Side-chain changes in a nanobody against an HPt domain

An arginine flanked by glutamates stands out on the mostly helical site studied here, beside a small hydrophobic patch. The target was an HPt domain-containing protein from Cellulomonas aerilata, and the binder was a nanobody. All structures and binding outcomes were computed, with no experimental affinity data behind them.

Target: MGVVSGTPELIARLWARFQPLAVQRVGAVGEYVRAGTEGSDAMYEAARQAAHDLVGSLGSYGHPEGSVLAARLEELLGDRPGAMSAAARSEAQTLVASLEQEVGR

Starting nanobody: EVQLVESGGGLVQAGGSLRLFCAASGFTLNDYLIAWLRQAPGKRREWVALIARDGKTKYADSVKDRFTISRDNAKNTVSLQMNSLKPEDTAIYFCARADKTSQLLWGQGTQVTVSS

Structure prediction before any mutation:
Amino acid sequence: MGVVSGTPELIARLWARFQPLAVQRVGAVGEYVRAGTEGSDAMYEAARQAAHDLVGSLGSYGHPEGSVLAARLEELLGDRPGAMSAAARSEAQTLVASLEQEVGR
Amino acid sequence: EVQLVESGGGLVQAGGSLRLFCAASGFTLNDYLIAWLRQAPGKRREWVALIARDGKTKYADSVKDRFTISRDNAKNTVSLQMNSLKPEDTAIYFCARADKTSQLLWGQGTQVTVSS
């Protein structure tokens, strides 16, 4: 299969359809990260799933740097509710802000 | 100062294999999540593979089961074993890490060319 001249245009159209979901997923992670110790187990599960989904999808829709940031964010969320240290939460807040910018463009 | 340097690229026939290396200076790779990305001429950069600090790996669907990312802590390197190479794998390959400011630190890249 050769390179199709419309491939960048196809990816841009797919991104336009996917972008609202990406924004929603970053928002879900942001809610949990901002909640800190007040975050519920349900918020944790939603944030973990959202971060996981962003890793796989952002690169497919032309945002590969976002996939790397999402993977770091997933790592910081940890393997259970409440796993984030204060330092990890501070970094996670920065990553959420960066992802908000990435997915909003 | 702080640098990532990719190596191991080259020209290979379709179906062949290459192993890429990412070497760090100025920091310890094991303290960071490390990713490989690639960019073909005229195409957007795409994510390829990553390895987390705990050793967990993830791969883009297009390379799953053909590429393997691994870390060698003793040598302070991350490598990408690329098997069953296809012409569509032709690209400049970059390794990257996220720093604490959520920016990516990149290497200069290494060219991989797969001929049919």
């Amino acid at each position: 299969m050769g390179v199709v001249s419309g491939t960048p245009e196809l990816i841009a159209r797919l991104w336009a359809r996917f972008q609202p979901l990406a924004v929603q997923r970053v928002g879900a992670v942001g809610e949990y990260v901002r909640a800190g110790t007040e975050g519920s187990d349900a918020m944790y599960e939603a944030a973990r799933q959202a971060a996981h989904d962003l890793v796989g999808s952002l690169g497919s829709y032309g945002h590969p740097e976002g996939s790397v940031l999402a993977a770091r964010l997933e790592e910081l969320l940890g393997d259970r509710p409440g796993a984030m240290s204060a330092a990890a939460r501070s970094e996670a807040q920065t990553l959420v802000a960066s992802l908000e910018q990435e997915v909003g463009r | 100062e702080v640098q990532l340097v990719e190596s191991g690229g080259g020209l290979v026939q379709a179906g062949g294999s290459l192993r890429l290396f990412c070497a760090a200076s100025g920091f310890t790779l094991n303290d960071y999540l490390i990713a490989w990305l690639r960019q073909a001429p005229g195409k957007r950069r795409e994510w390829v593979a990553l390895i987390a600090r705990d050793g967990k790996t993830k791969y883009a669907d297009s390379v799953k089961d053909r590429f393997t990312i691994s870390r060698d802590n003793a040598k302070n390197t991350v490598s990408l074993q690329m098997n069953s190479l296809k012409p569509e794998d032709t690209a400049i390959y970059f390794c990257a890490r996220a720093d604490k400011t959520s920016q990516l630190l990149w290497g200069q890249g290494t060219q991989v060319t797969v001929s049919s």

Numbering runs sequentially along each chain, not by an antibody scheme. At the start, binder L33, A35, L37, W47 and L50 covered target V55, P64, S67, V68 and A71, while binder R45, R53 and K58 paired with target E65, E75 and E74, respectively. Each round altered the parent sequence, the best nanobody up to that point.

With R53→H in CDR2, the complex was predicted to be about as stable as before. Arginine had formed a salt bridge with target E75 but sat near the like charge of target R72. Histidine hydrogen-bonded to E75 without that repulsion, perhaps an even trade. The parent was kept.

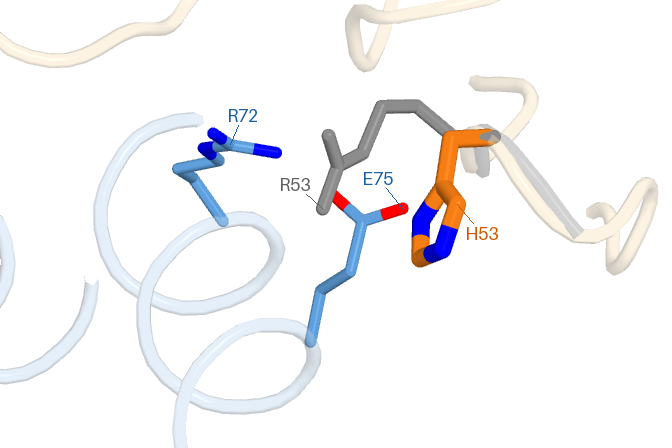
R53→H near target R72 and E75, with the old side chain gray, the new one orange and target residues blue. In every panel, a dashed line is a polar contact in that particular model; the text counts only contacts that most of the models share.

Next, R53→N + K58→Q, both in CDR2, was computed to be worse than the parent and was dropped. No reliable pose emerged. The neutral amides plausibly cost the salt bridges to target E75 and E74, and K58 had also hydrogen-bonded to target H52.

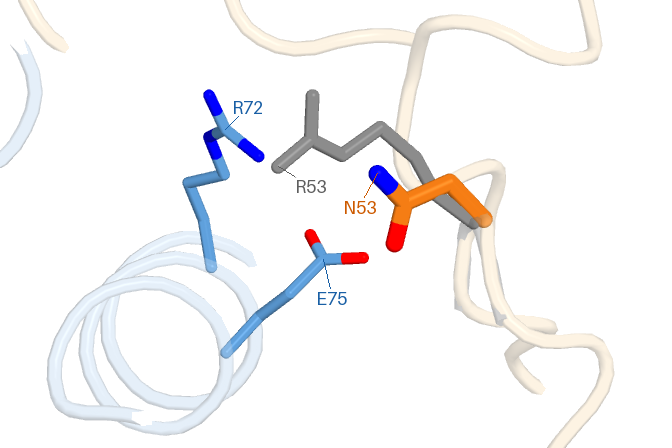
R53→N, laid onto the earlier pose, with target R72 and E75.

L50→P in CDR2 against the parent was a predicted tie. Proline, also nonpolar, took over leucine's contact with target A71. Leucine stayed.

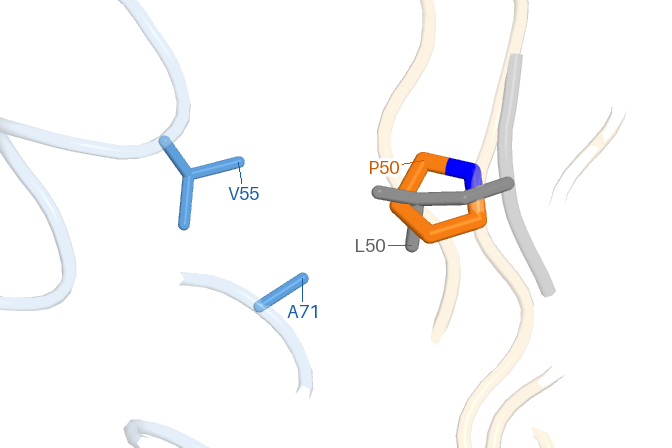
L50→P with target V55 and A71.

The modelled affinity of S102→G, in CDR3, came out ahead. Serine had rested against target L95 and hydrogen-bonded to its backbone, whereas glycine bonded through its own backbone to target S98. Losing the side chain may have let the loop settle closer, although binder R53 lost its salt bridge. This became the parent.

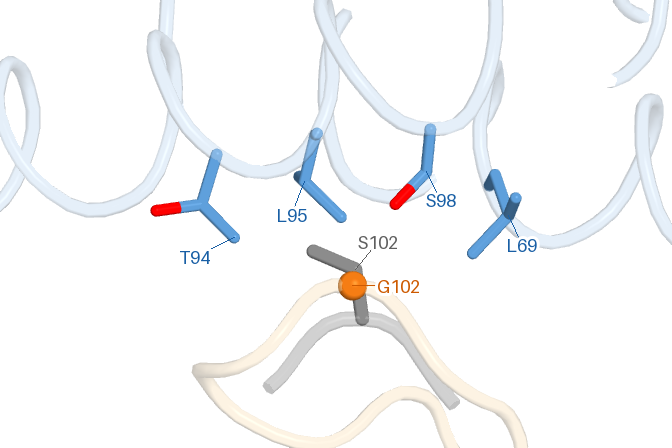
S102→G with target L69, T94, L95 and S98.

For D54→G + K100→P + G102→S, predicted binding deteriorated sharply, and no dependable pose was found. D54 in CDR2 had only grazed target E75, and K100 in CDR3 target E91 and T94. Restoring serine undid the previous gain, which may explain part of the loss. The set was discarded.

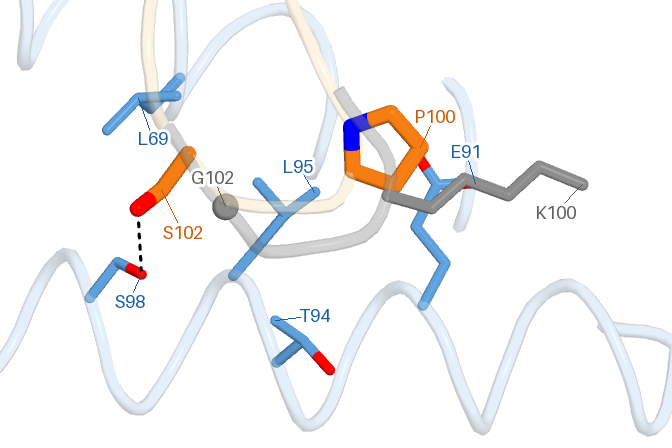
G102→S and K100→P with target L69, E91, T94, L95 and S98.

With R53→P + A98→L, the complex was expected to be more stable. Proline gave up the contacts with target E75 but removed a positive charge beside target R72. In CDR3, alanine had touched R72, and the larger leucine reached hydrophobic target L69. The pose shifted, bringing binder L50 against R72 and breaking the bridge from binder R45 to target E65. Either change could have been responsible, and both were carried forward.

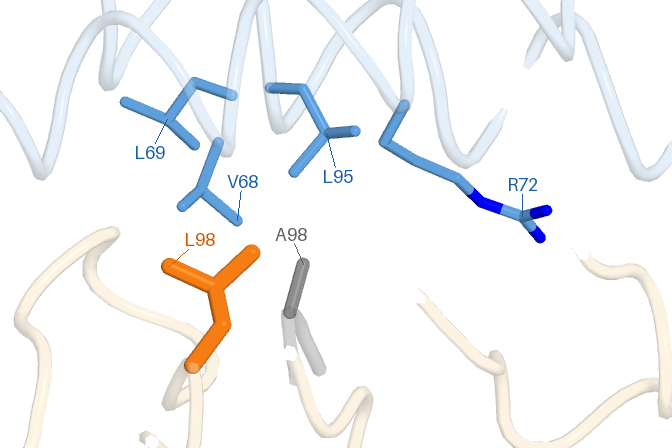
A98→L with target V68, L69, R72 and L95.

N30→S + A52→T + K100→P was computed to be worse than this parent. Position 30 in CDR1 made no lasting contact either way. Threonine in CDR2 gained a hydrogen bond to target E75, and proline met target E91, but the binder moved and lost framework contacts with target V68 and A71, perhaps outweighing those gains. The parent stood.

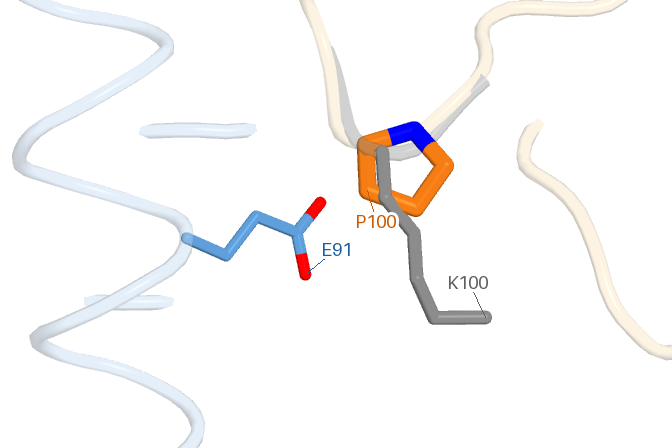
K100→P with target E91, the old binder laid onto the new pose.

In A52→S + G102→K + L104→I against the parent, the predicted advantage went to the parent by a wide margin. Serine, like alanine, only brushed target R72, lysine only brushed target S98, and isoleucine in CDR3 added target V68 to its contact with target E65. Binder L50 and D54 lost their hold on R72, including the aspartate's salt bridge, a possible cause.

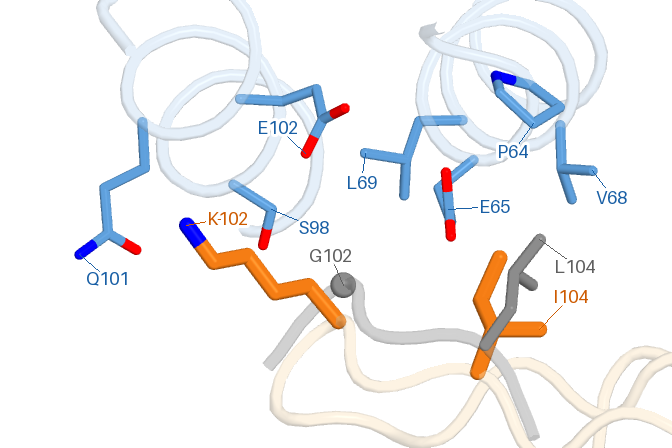
G102→K and L104→I with target P64, E65, V68, L69, S98, Q101 and E102.

The modelled affinity of L33→I + K56→E + K58→P came out far behind, without a trustworthy pose. L33 in CDR1 had lain against target R72, and the CDR2 lysines had formed salt bridges with target E75 and E74. Removing both and adding an acid probably suited this acidic edge poorly. The set was dropped.

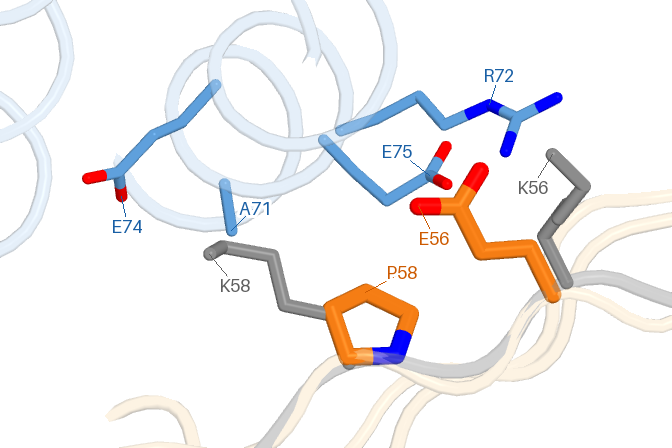
K58→P and K56→E, laid onto the earlier pose, with target A71, R72, E74 and E75.

For K100→S + L104→H in CDR3, predicted binding was essentially unchanged. Where lysine had skimmed target T94 and S98, serine made a backbone hydrogen bond to S98, but binder T101 lost its own. Histidine kept leucine's contact with target E65. These looked like even exchanges, and the parent remained.

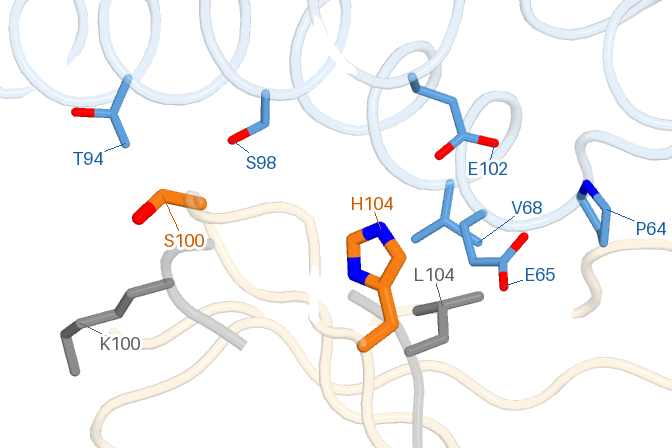
K100→S and L104→H with target P64, E65, V68, T94, S98 and E102.

With K56→N alone, the complex was predicted to be less stable. Lysine's salt bridge to target E75 disappeared, and the shorter, neutral asparagine found no steady partner. The charge pair seemed useful in this pose, and lysine stayed.

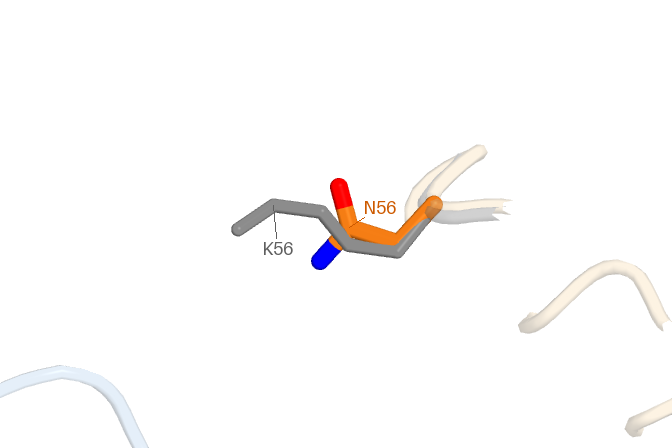
K56→N, the old binder laid onto the new pose, with no target residue close enough to draw.

A52→V + D54→Q + L98→F was computed to be far worse than the parent and gave no credible pose. Glutamine could not reproduce aspartate's salt bridge to target R72, valine added bulk nearby, and phenylalanine may have crowded target L69. Their effects could not be separated, and none was kept.

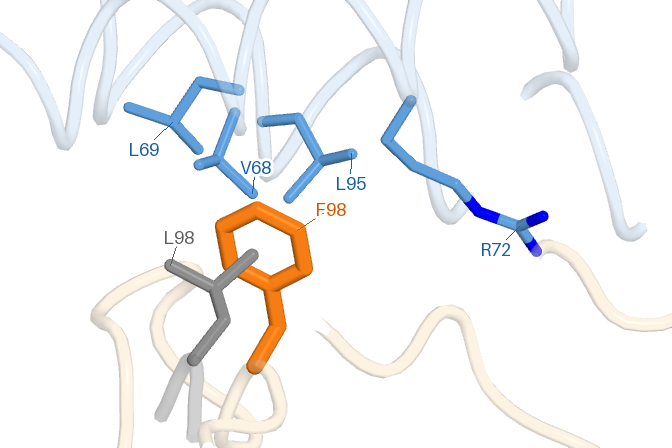
L98→F with target V68, L69, R72 and L95.

K56→H + G102→V against the parent gave the parent a large predicted advantage. Histidine still touched target E75 but lost the salt bridge. Valine pressed against target L69 and S98, which glycine had hardly reached, while binder T101 lost its backbone bond to S98. The added bulk may have displaced the loop.

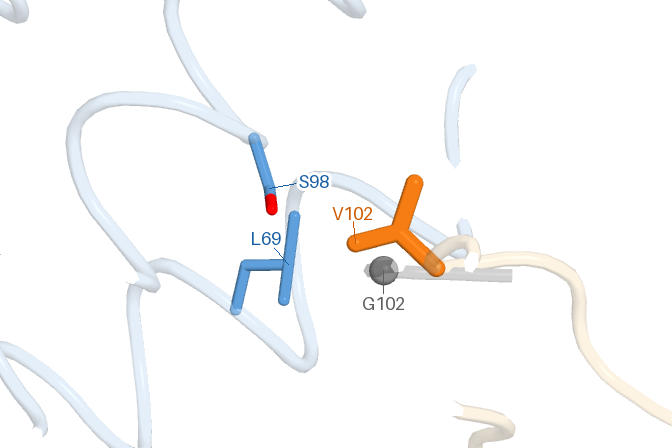
G102→V with target L69 and S98.

The modelled affinity of N30→S alone came out behind. Neither residue made steady contact with the target, so the contacts did not explain the loss. Asparagine was retained.

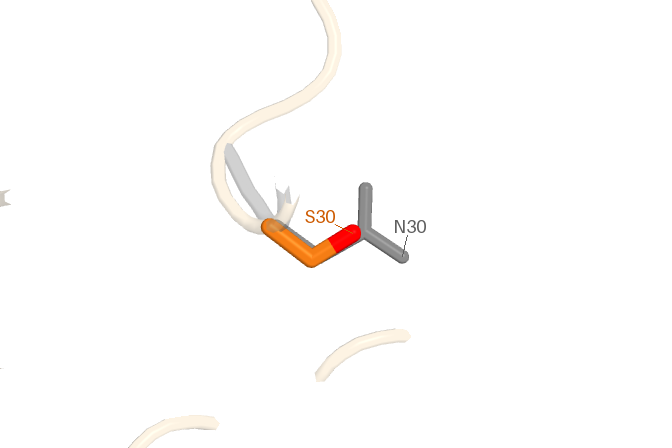
N30→S, the old binder laid onto the new pose, with no target residue close enough to draw.

For D54→H, predicted binding deteriorated. Histidine gave up the salt bridge to target R72 and only grazed target E75, while binder W47 and K58 left target A71. The lost bridge apparently went uncompensated, and aspartate stayed.

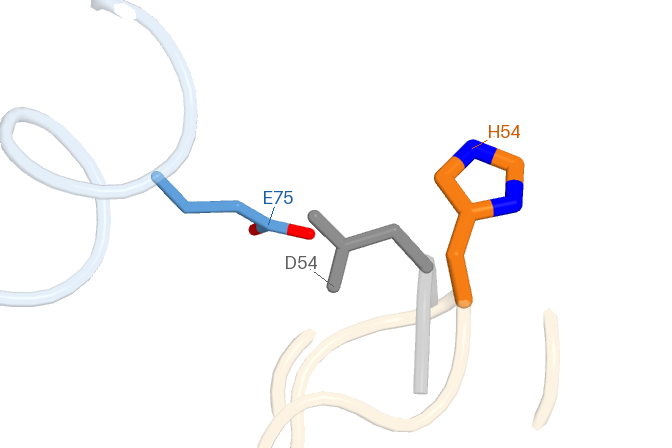
D54→H with target E75, the old binder laid onto the new pose.

With L50→E + K100→L, the complex was expected to be much less stable, and no convincing pose formed. L50 had covered target A71 and R72, whereas K100 had been peripheral. Burying a carboxylate against that alanine would probably be costly, though it was not tested alone. Both were dropped.

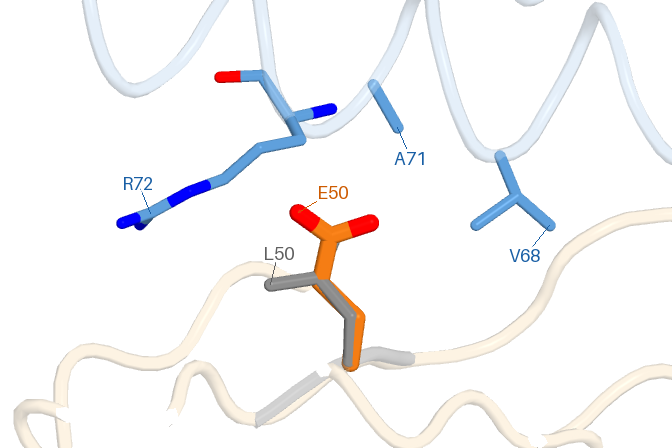
L50→E, laid onto the earlier pose, with target V68, A71 and R72.

L33→W + K56→H + L98→I was computed to be far worse than the parent, with no reliable pose. It reshaped the leucines that touched target R72 and L69 and removed the lysine paired with target E75. Crowding and lost charge may both have contributed. The parent stood.

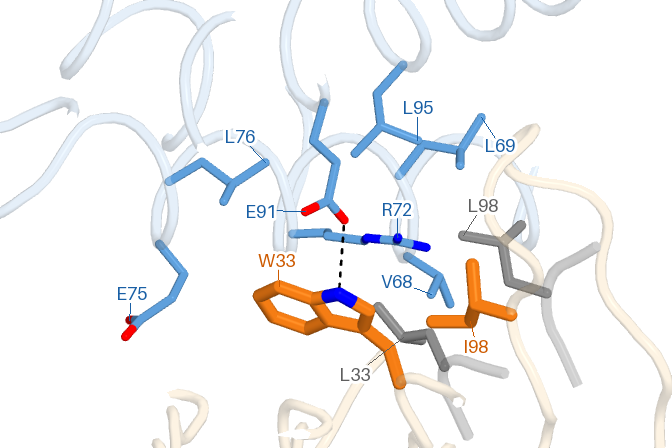
L33→W and L98→I with target V68, L69, R72, E75, L76, E91 and L95.

In L29→V + A52→T + D54→G against the parent, the predicted advantage went strongly to the variant, which was adopted. Position 29 in CDR1 had no steady contact before or after. Threonine replaced alanine's faint touch on target R72 with a hydrogen bond to target E75, and glycine traded the R72 salt bridge for a backbone bond to E75. The pose shifted, so that binder L33 gained target V68 and A71 and binder R45 regained target E65. A52→T and D54→G had each appeared in losing sets, so the benefit may have depended on context.

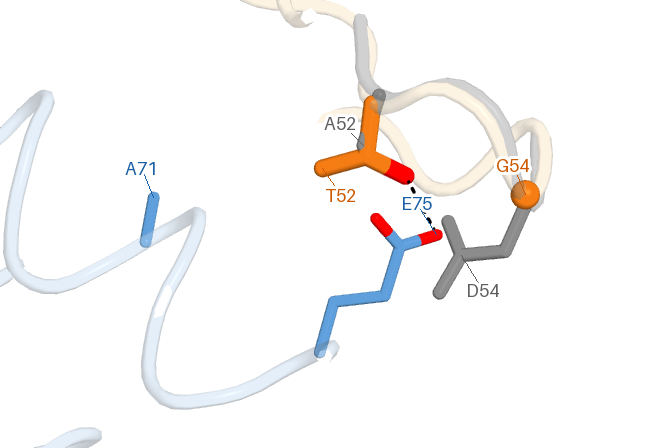
A52→T and D54→G with target A71 and E75, the old binder laid onto the new pose.

That variant was the overall best, predicted to bind far better than the start, with a confidently modelled interface. It carried L29→V + A52→T + R53→P + D54→G + A98→L + S102→G.

Final nanobody: EVQLVESGGGLVQAGGSLRLFCAASGFTVNDYLIAWLRQAPGKRREWVALITPGGKTKYADSVKDRFTISRDNAKNTVSLQMNSLKPEDTAIYFCARLDKTGQLLWGQGTQVTVSS

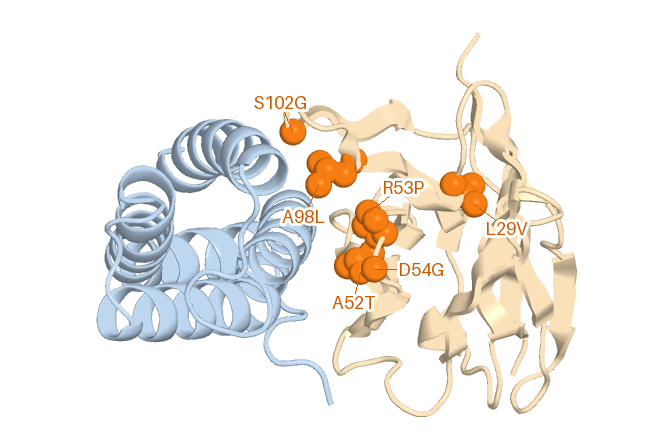
The final complex, target pale blue and binder pale orange, with side chains that differ from the start as orange spheres.

The predictions favored nonpolar binder residues at 33, 35, 37, 47, 50 and 98, covering target V55, P64, V68, L69, A71 and the side of R72. Around that patch, positive binder R45 and K58 paired with target E65 and E74. Target E75 was served by a threonine at binder 52 and a glycine backbone at 54, with uncharged proline at 53 against R72. Glycine was preferred at binder 102, near target L69 and S98.

The predictions argued against removing the salt bridges at binder 54 or 56 without a replacement, although the final pose needed neither. Less certainly, since these came in combinations, they disfavored acids at binder 50 or 56, aromatics at 33 or 98, bulk at 102, and loss of the lysine at 58.